# Substitutions in a nanobody against a phage tail collar domain-containing protein

The target is a bacterial phage tail collar domain-containing protein.

Target sequence: MSEFFLGQIMMTGFAFAPRYFAQCNGQLLPINQNQALFSLLGTRFGGNGSTTFALPEMRGRTPLGFSPSADANWQPAPLPIGQSSGAENVSLLPSNLPAHNHLLECSSTAGNNRGPSGRSFGTNASTSGPATALYAAPGTLVAMNPATVAQAGGSQPHPNLQPYTTLNFCIALSGIFPSRS

Starting nanobody, numbered sequentially rather than by an antibody scheme: DVQLVESGGGLVQPGGSLRLSCAYSGSLSDNFAIDWYRQAPGKERELVAGIFIDRSSNADSTNYADSVKGRFTISRDSAKNTVYLQMNSLKPEDTAVYYCNAEIIVNYRQVNYWGQGTQVTVSS

Structure prediction before any mutation:
């Protein structure tokens, strides 16, 4: 025999809630039939606070320790009971990318063709006279064809879940009322 | 989705009675609440009465705002999928638009559905 506090959450390895417990599945309960439990949970997990309140929703979620206030030496930031956060998938923003570059390349061969298809810029060398002047002072600048640097990436979300094993979370609907200070 | 249709509003003299109806339909959870709210001109919407419905039970859990206890009664007829608000001993202060609300759980989320509202006017 074990005594449980009213509102105590336990983990089990079986897929049902034992007698006097309910699964933490976010269900609504009537306040008038559960006044003691409501005095402990309030609407921290949902409900309208007049007719209903909700049990915690733990299905597919990881519990995290309650932190009511920040300590100068403490991370993470304060987290009230019932707060829900996190994302199962994440898309990268440009600011999340490591430093990188894309090289423009050209041929080490002297230019020998007028057409660009299938070709790269060659050198400005000449064996029969001075090299062609290719450079000028920067005057009015114009953009080269934007396709010169090809677009890559599609910003698809990637998974953001750690390896996990699922257990059942159940909350006591009856038991010893926990005393406060 | 859930649809809510209110009816039964109107003009009534002080001390009179009205019965509001909220017919509900659609994909409801096994446990849900139907609540009546009201909003008087220039005031915030406030709870009037609520009923928690467990489809597997004949026992309902009801609650009332202090201002209407003893005068208003909330009830249901499960065969008609309808919740009633019987309003007796009406006062001019009860004049408002009355809204039916359904609170249910869909795909692990709490969802609220609202009706269009019905006007109740208490004046001599």
């Amino acid at each position: 025999m074990s005594e449980f506090f009213l509102g105590q959450i336990m983990m089990t390895g079986f897929a049902f809630a034992p007698r006097y417990f309910a699964q933490c599945n976010g269900q609504l309960l009537p306040i008038n039939q559960n006044q003691a439990l409501f005095s402990l949970l309030g609407t921290r997990f949902g409900g309208n606070g007049s007719t209903t309140f909700a049990l915690p929703e733990m299905r597919g979620r990881t519990p995290l320790g309650f932190s009511p206030s920040a300590d100068a030496n403490w991370q993470p930031a304060p987290l009230p009971i019932g707060q829900s956060s996190g994302a199962e998938n994440v898309s990268l923003l440009p600011s999340n990318l490591p430093a990188h570059n894309h090289l423009l390349e050209c041929s080490s061969t002297a230019g020998n063709n007028r057409g660009p298809s299938g070709r790269s810029f060659g050198t400005n060398a000449s064996t029969s006279g001075p090299a062609t002047a290719l450079y000028a002072a920067p005057g009015t600048l114009v953009a080269m064809n934007p396709a010169t640097v090809a677009q890559a990436g599609g910003s698809q979300p990637h998974p953001n879940l750690q390896p996990y094993t699922t257990l059942n979370f159940c909350i006591a609907l009856s038991g010893i009322f926990p005393s406060r200070s | 989705d859930v649809q809510l249709v209110e009816s039964g509003g109107g003009l009534v003299q002080p001390g009179g009675s009205l019965r509001l109806s909220c017919a509900y339909s659609g994909s409801l959870s096994d446990n849900f609440a139907i609540d009546w709210y009201r909003q008087a001109p220039g005031k915030e919407r406030e709870l009037v009465a609520g009923i928690f419905i467990d489809r597997s039970s004949n026992a309902d859990s009801t609650n009332y705002a202090d201002s209407v206890k003893g005068r208003f009664t909330i009830s249901r007829d499960s065969a008609k999928n309808t919740v009633y608000l019987q309003m007796n001993s009406l006062k001019p202060e009860d004049t408002a638009v009355y809204y039916c609300n359904a609170e249910i759980i869909v795909n692990y989320r709490q969802v609220n559905y609202w009706g269009q509202g019905t006007q109740v006017t208490v004046s001599s």

All structures and binding outcomes here are computed, not measured.

## Variant 1: A33H, D35Y, F52Y and I104W

The first variant combines A33H, D35Y, F52Y and I104W. In the starting binder, Phe52 of CDR2 rests against target Leu28, Leu29, Pro30 and Thr52. In CDR1, Asp35 hydrogen-bonds to target Asn48 and Thr51, and Ala33 grazes target Thr51 and Thr52. Ile104 of CDR3 has no lasting contact.

Benchmarked against the parent sequence, meaning the best design so far, the variant ranks far lower for predicted binding and is dropped. No reliable bound structure emerges. All four side chains grow, so crowding is plausible, though no single substitution can be blamed.

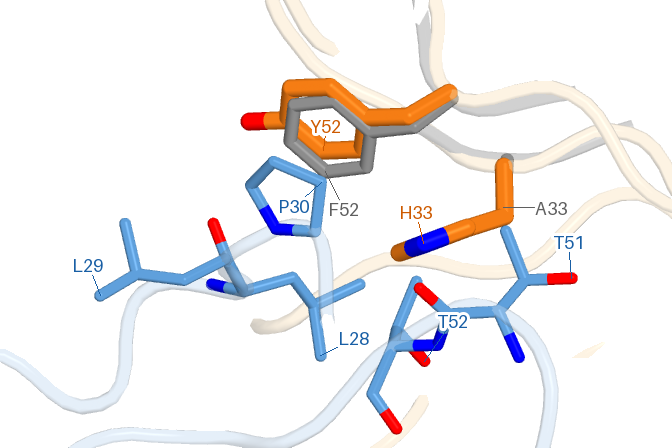
F52Y and A33H overlaid on the parent pose near target Leu28, Pro30 and Thr51, with old side chains gray, new ones orange and target residues blue. Dashes in these pictures mark polar contacts in a single prediction; the text counts only contacts that most of the models share.

## Variant 2: D35T, G50T, E103L and Q110L

D35T, E103L and Q110L replace hydrogen-bonding residues, while G50T adds a side chain close to target Thr51. In the binder's CDR3, Glu103 lies against target Leu28, Gly47 and Asn48 and bonds to Asn48 and Thr52. Binder Gln110 bonds to the target's Gly47 backbone.

Relative to the parent sequence, this variant is predicted to bind far worse, and it is discarded. Its placement is uncertain. Leucine's side chain cannot form hydrogen bonds, so losing those at position 103 may contribute.

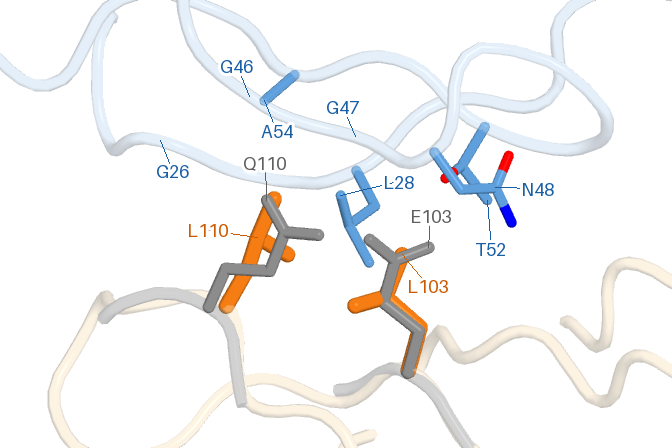
Q110L and E103L overlaid on the parent pose near target Leu28, Gly47, Asn48 and Thr52.

## Variant 3: I51H and F52W

I51H and F52W alter neighbors in CDR2. Binder Ile51 only brushes target Thr51, whereas Phe52 covers the nonpolar target stretch from Leu28 to Pro30.

Predicted binding worsens sharply, so the parent sequence stays. There is no dependable model of the new contacts. Tryptophan may fit that stretch less well than phenylalanine, or histidine may disturb the loop that presents the ring.

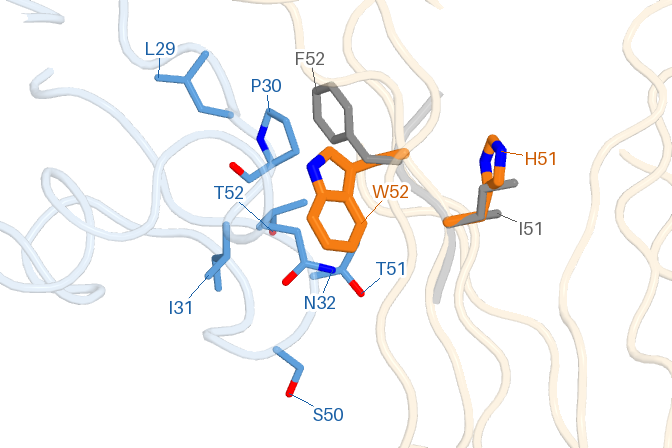
F52W and I51H overlaid on the parent pose near target Leu29, Pro30 and Thr51.

## Variant 4: D35A and E103Q

D35A and E103Q remove two acidic binder side chains, both of which hydrogen-bond to target Asn48.

The pair pushes predicted binding downward and is not kept. Ala35 makes no lasting contact. Gln103 preserves the packing and the bonds to target Thr52 and the Asn48 backbone, but loses the other bond to Asn48. Thinner hydrogen bonding with nothing gained in return may explain the decline.

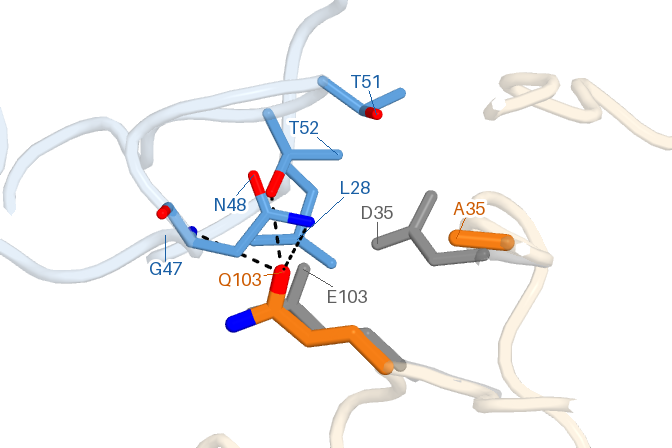
E103Q and D35A beside target Leu28, Asn48, Thr51 and Thr52.

## Variant 5: I105P and Y108F

I105P and Y108F both fall in CDR3, where Ile105 leans on target Leu28 and Tyr108 on target Arg59.

The substitutions are predicted to destabilize the complex, and the parent sequence stands. The variant cannot be placed with confidence. Proline restricts the backbone and could reshape the loop, although its effect cannot be separated from the loss of the tyrosine hydroxyl.

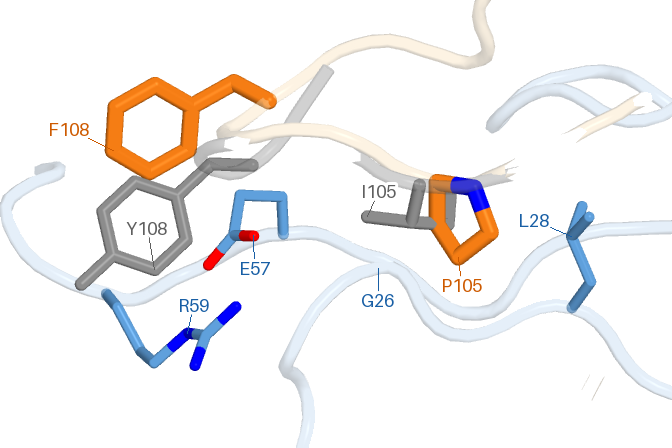
Y108F and I105P overlaid on the parent pose near target Gly26, Leu28, Glu57 and Arg59.

## Variant 6: S29G and I104Q

S29G in CDR1 and I104Q in CDR3 replace residues that have no consistent contact with the target.

Against the parent sequence, this variant ranks higher for predicted binding, and both substitutions are carried forward. Binder Gly29 still makes no steady contact, Gln104 just grazes target Leu28, and Glu103 stops packing against target Gly47. These contacts do not explain the gain, which might instead reflect altered loop shape.

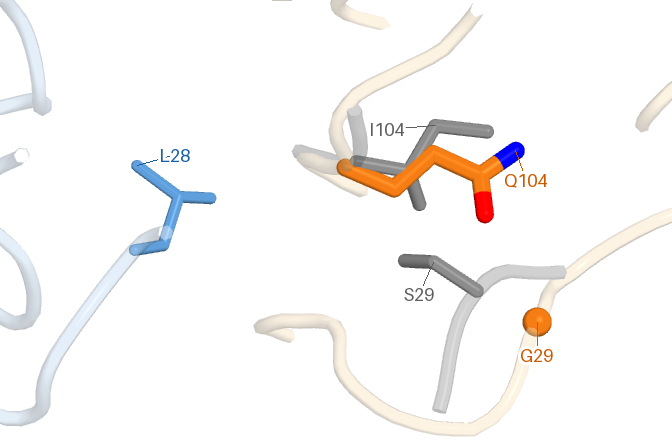
I104Q and S29G shown with target Leu28.

## Variant 7: D35T and Q110E

D35T replaces the binder aspartate that bonds to target Asn48 and Thr51. Q110E puts a charge where Gln110 now rests against target Leu28 and Gly46 and bonds to the Gly47 backbone.

This variant is predicted to bind less well than the parent sequence and is set aside. Thr35 only skims the aspartate's former partners, while Glu110 keeps the backbone bond but loses the packing. A carboxylate may be poorly suited to that nonpolar surface, though either substitution could be responsible.

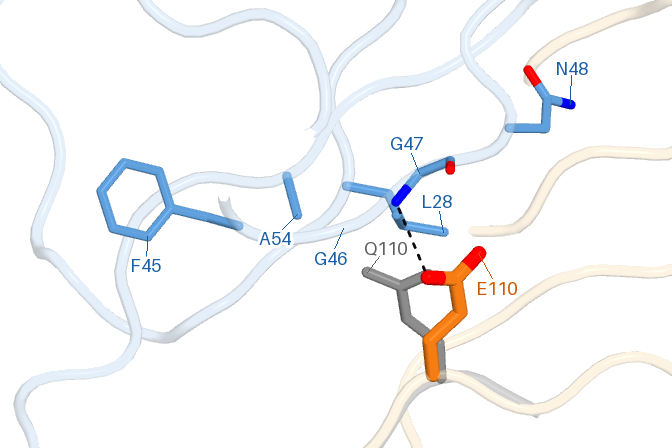
Q110E beside target Leu28, Gly46 and Gly47.

## Variant 8: E103Q and V106E

E103Q returns, this time with V106E. Binder Glu103 touches target Leu28 and bonds to Asn48 and Thr52, while binder Val106 has no regular partner.

Predicted binding improves, making this the new parent sequence. Gln103 keeps the same contacts, Glu106 gains none, and binder Ala33 settles against target Thr51. A neutral amide appears able to supply the hydrogen bonds at 103, perhaps with a smaller cost for shedding water. The credit still belongs to the pair.

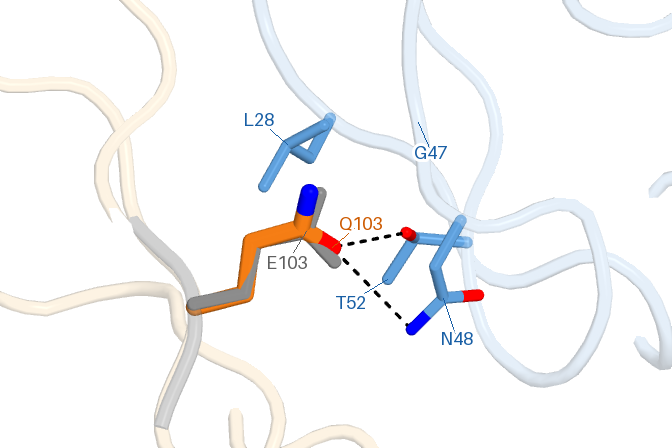
E103Q beside target Leu28, Gly47, Asn48 and Thr52.

## Variant 9: I51H and F52V

I51H is now paired with F52V. Binder Ile51 sits at the margin of target Thr51, and the Phe52 ring spans target Leu28, Leu29, Pro30 and Thr52.

Together they push predicted binding steeply downward, and neither is retained. No convincing complex is found. Valine is nonpolar but may be too short to replace the ring. Because I51H also appears in variant 3, it remains a suspect in both results.

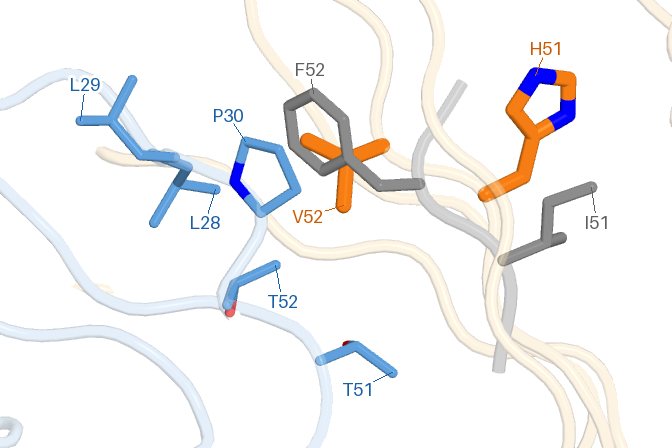
F52V and I51H with target Leu28, Leu29, Pro30, Thr51 and Thr52.

## Variant 10: D35S, I105T, Y108G and Q110V

This variant carries D35S, I105T, Y108G and Q110V. Beforehand, binder Asp35 bonds to target Asn48 and Thr51, Ile105 meets target Leu28, and Tyr108 meets target Arg59. Gln110 lies against target Leu28 and Gly46 and bonds to the backbones of Phe45 and Gly47.

The combination is predicted to stabilize the complex, and all four substitutions enter the parent sequence. Thr105 rests on target Gly26 and hydrogen-bonds to its backbone, while Val110 keeps the nonpolar contacts without the bonds. Ser35 and Gly108 touch the target only faintly.

Elsewhere, binder Asn63 gains packing against target Ser50, as does Gln103 against target Gly47. Binder Ala33 loses its packing on target Thr51, Asn63 its bond to that residue, and Ser61 its packing on target Gln33. Smaller side chains may let the binder settle into a better fit, but the individual contributions are unresolved.

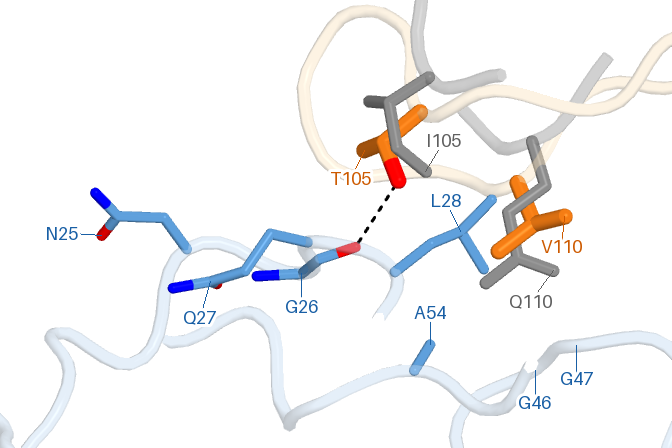
Q110V and I105T beside target Gly26, Leu28 and Gly46.

## Variant 11: A33P, G50A, G108N and R109I

A33P, G50A, G108N and R109I affect binder residues with little direct contact. Ala33 brushes target Thr52, Gly50 brushes target Thr51, and Gly108 skims target Asn25, Gly26, Glu57 and Arg59. Arg109 has no steady partner.

Compared with the parent sequence, the variant ranks far lower for predicted binding and is dropped. It has no trustworthy bound model. Replacing two glycines and adding a proline could distort the binder's backbone, even where contacts are sparse.

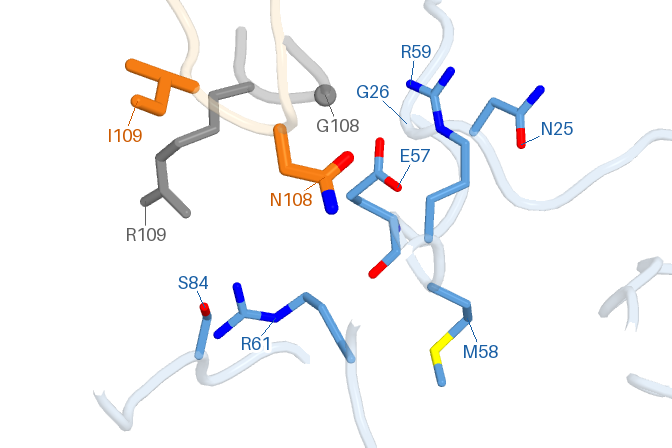
G108N and R109I overlaid on the parent pose near target Asn25, Gly26, Glu57 and Arg59.

## Variant 12: G50N, F52K, T105Q and R109S

G50N, F52K, T105Q and R109S come next. The substantial contacts at stake are those of binder Phe52 around target Pro30 and of Thr105 with target Gly26.

The variant is expected to bind far worse than the parent sequence, which is retained. Its new contacts cannot be assigned reliably. Lysine would bring a charge to a largely nonpolar patch, and glutamine may be too long to reproduce threonine's backbone bond.

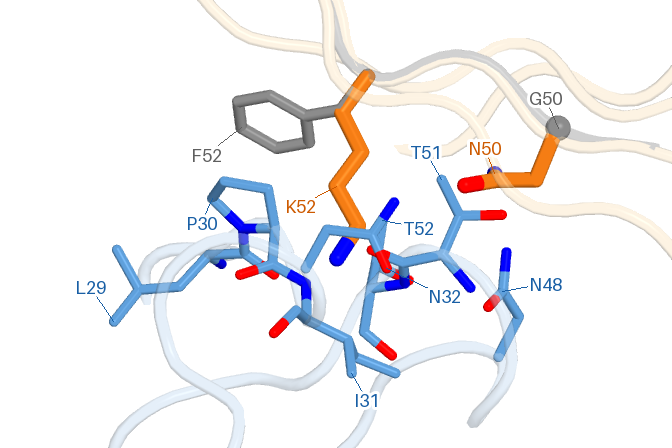
F52K and G50N overlaid on the parent pose near target Leu29, Pro30, Asn48 and Thr51.

## Variant 13: Q103L and G108R

Q103L replaces the binder glutamine that lies against target Leu28 and Gly47 and bonds to Thr52. G108R replaces the glycine near target Glu57 and Arg59.

Modelled binding worsens greatly, and the pair is rejected. With no well-defined complex, two explanations remain open. Leucine cannot keep the hydrogen bond, and arginine adds bulk and positive charge near the target's own arginine.

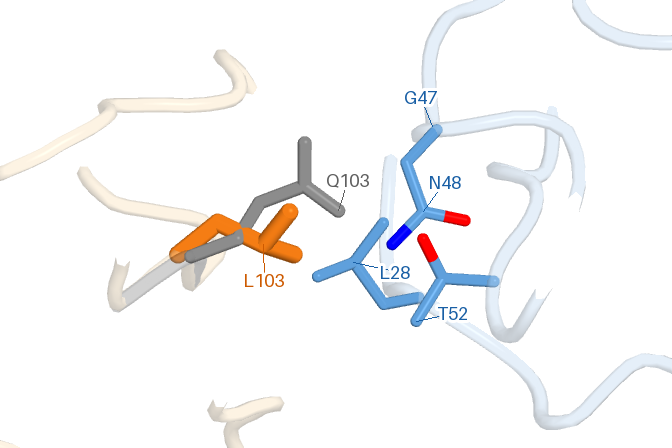
Q103L overlaid on the parent pose near target Leu28, Gly47, Asn48 and Thr52.

## Variant 14: A33W, F52M, Q103Y and T105D

A33W, F52M and Q103Y change three binder residues that border target Thr52. T105D changes the partner of target Gly26.

The set drives predicted binding far downward and is not adopted. The binding geometry is unresolved. Two new aromatic rings could crowd the area around target Thr52, while methionine lacks the flat face of phenylalanine.

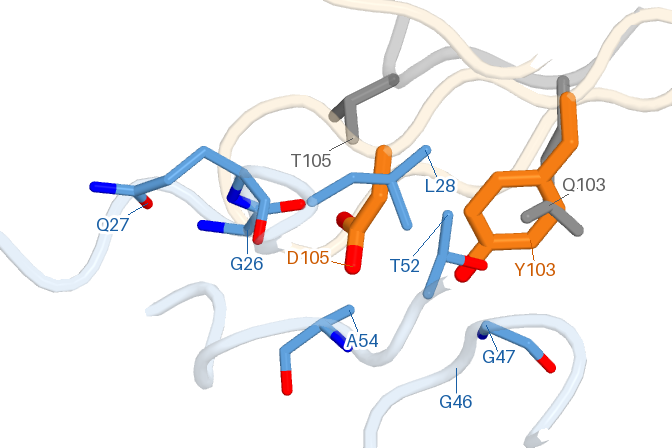
Q103Y and T105D overlaid on the parent pose near target Gly26, Leu28, Gly47 and Thr52.

## Variant 15: S35N, G50P, F52L and G108S

This variant combines S35N, G50P, F52L and G108S. Binder Ser35 and Gly50 graze target Thr51 and Gly108 grazes target Arg59, while Phe52 lies across target Leu28 to Pro30.

The expected outcome is a much less stable complex, so the parent sequence remains. No credible placement is obtained. Leucine may not reproduce the ring's fit, but proline at 50 could equally disrupt the strand leading to it.

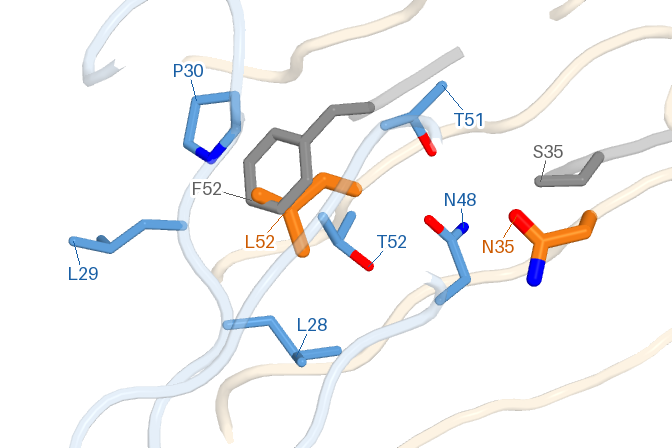
F52L and S35N with target Leu28, Pro30, Asn48 and Thr51.

## Variant 16: R55S, Q103E, E106T and G108Y

R55S and E106T change binder residues without steady contacts, while Q103E and G108Y restore starting residues. Gln103 currently contacts target Leu28, Gly47 and Thr52, and Gly108 only just reaches target Glu57 and Arg59.

Benchmarked against the parent sequence, the variant ranks far lower for predicted binding and is discarded. Yet Glu103 keeps those contacts and adds a bond to the target's Asn48 backbone, and Tyr108 packs against target Glu57 and Arg59. Binder Ser55 and Thr106 remain unengaged. The contacts do not account for the loss, although burying a charge or accommodating a ring might carry a cost.

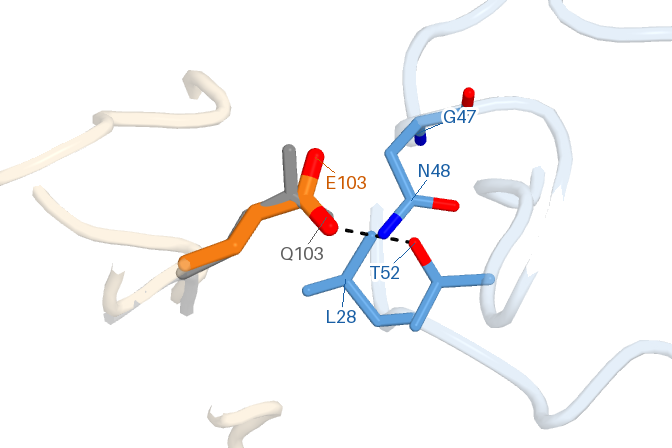
Q103E beside target Leu28, Gly47, Asn48 and Thr52.

## Variant 17: Q103Y and G108D

Q103Y exchanges the binder amide bonded to target Thr52 for a ring. G108D introduces an acid where glycine skims target Glu57 and Arg59.

Relative to the parent sequence, this variant is predicted to bind far worse and is left behind. The modelling yields no dependable arrangement. Tyrosine may be too bulky between target Leu28 and Gly47, and aspartate may deny the loop a shape that glycine allows.

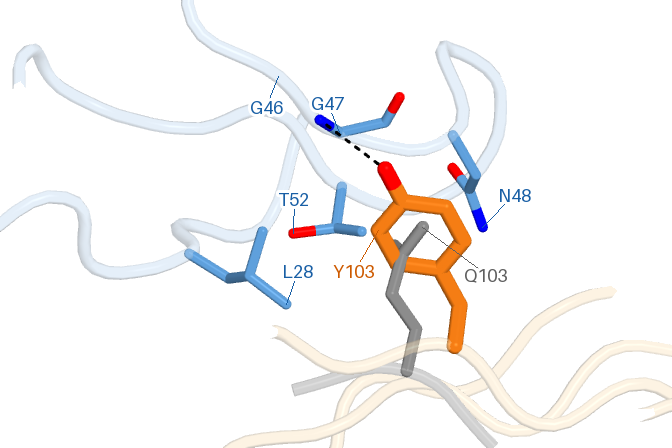
Q103Y with target Leu28, Gly47, Asn48 and Thr52.

## Variant 18: S35D and G108Y

S35D and G108Y reverse half of variant 10. Binder Ser35 lightly touches target Asn48 and Thr51, as Gly108 does target Glu57 and Arg59.

Predicted binding worsens greatly, and the parent sequence is kept. Asp35 regains its hydrogen bonds, Tyr108 rests against target Glu57 and Arg59, and binder Ser61 and Asn63 recover contacts with target Gln33 and Thr51. However, binder Asn63, Gln103 and Thr105 lose their packing on target Ser50, Gly47 and Gly26, respectively. The restored residues may shift the binder out of the fit gained in variant 10. G108Y is shared with variant 16, but is never tested alone.

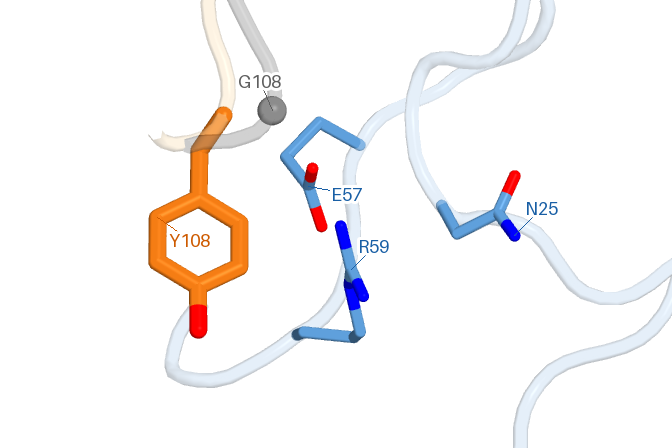
G108Y beside target Asn25, Glu57 and Arg59.

## The final design

The best design is variant 10, which carries S29G, D35S, E103Q, I104Q, I105T, V106E, Y108G and Q110V. It is predicted to bind far better than the starting nanobody, and its interface is modelled with confidence.

Final sequence: DVQLVESGGGLVQPGGSLRLSCAYSGSLGDNFAISWYRQAPGKERELVAGIFIDRSSNADSTNYADSVKGRFTISRDSAKNTVYLQMNSLKPEDTAVYYCNAQQTENGRVVNYWGQGTQVTVSS

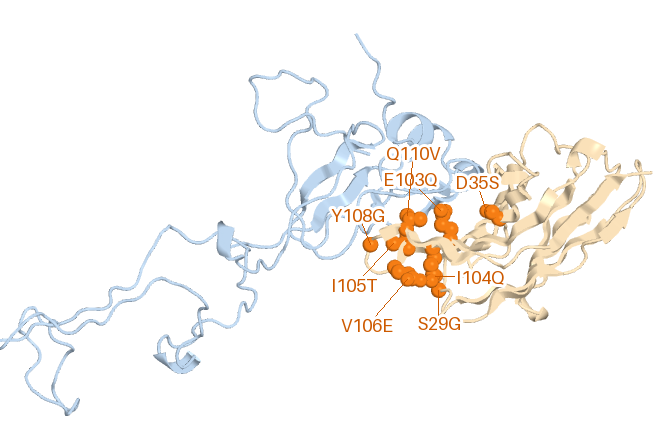
The whole final complex, with the target pale blue, the binder pale orange and side chains that differ from the start as orange spheres.

## What this target wants from a binder

The predictions favor a binder that gathers Phe52, Gln103 and Val110 around target Leu28. Phenylalanine at 52 extends across target Leu29, Pro30 and Thr52. A neutral amide at 103 bonds to target Thr52, and a compact nonpolar residue at 110 reaches target Gly46. A small hydroxyl-bearing residue at 105 engages the target's Gly26 backbone.

The binder's framework also contributes, though no variant probes these contacts. Leu47 lies against target Asn48 and Ser50, Ser61 and the Thr62 backbone bond to target Asn32, and Asn63 bonds to the target's Ser50 backbone.

In this setting, the predictions favor small residues at binder positions 33 and 35 and glycine at 50 and 108. They disfavor variants that replace Phe52, put leucine or tyrosine at 103, or introduce proline at 33, 50 or 105. Since every variant changes several residues, these preferences are inferences from combinations. Extra contacts alone are a poor guide, as the predictions can favor a smaller side chain that gives some of them up.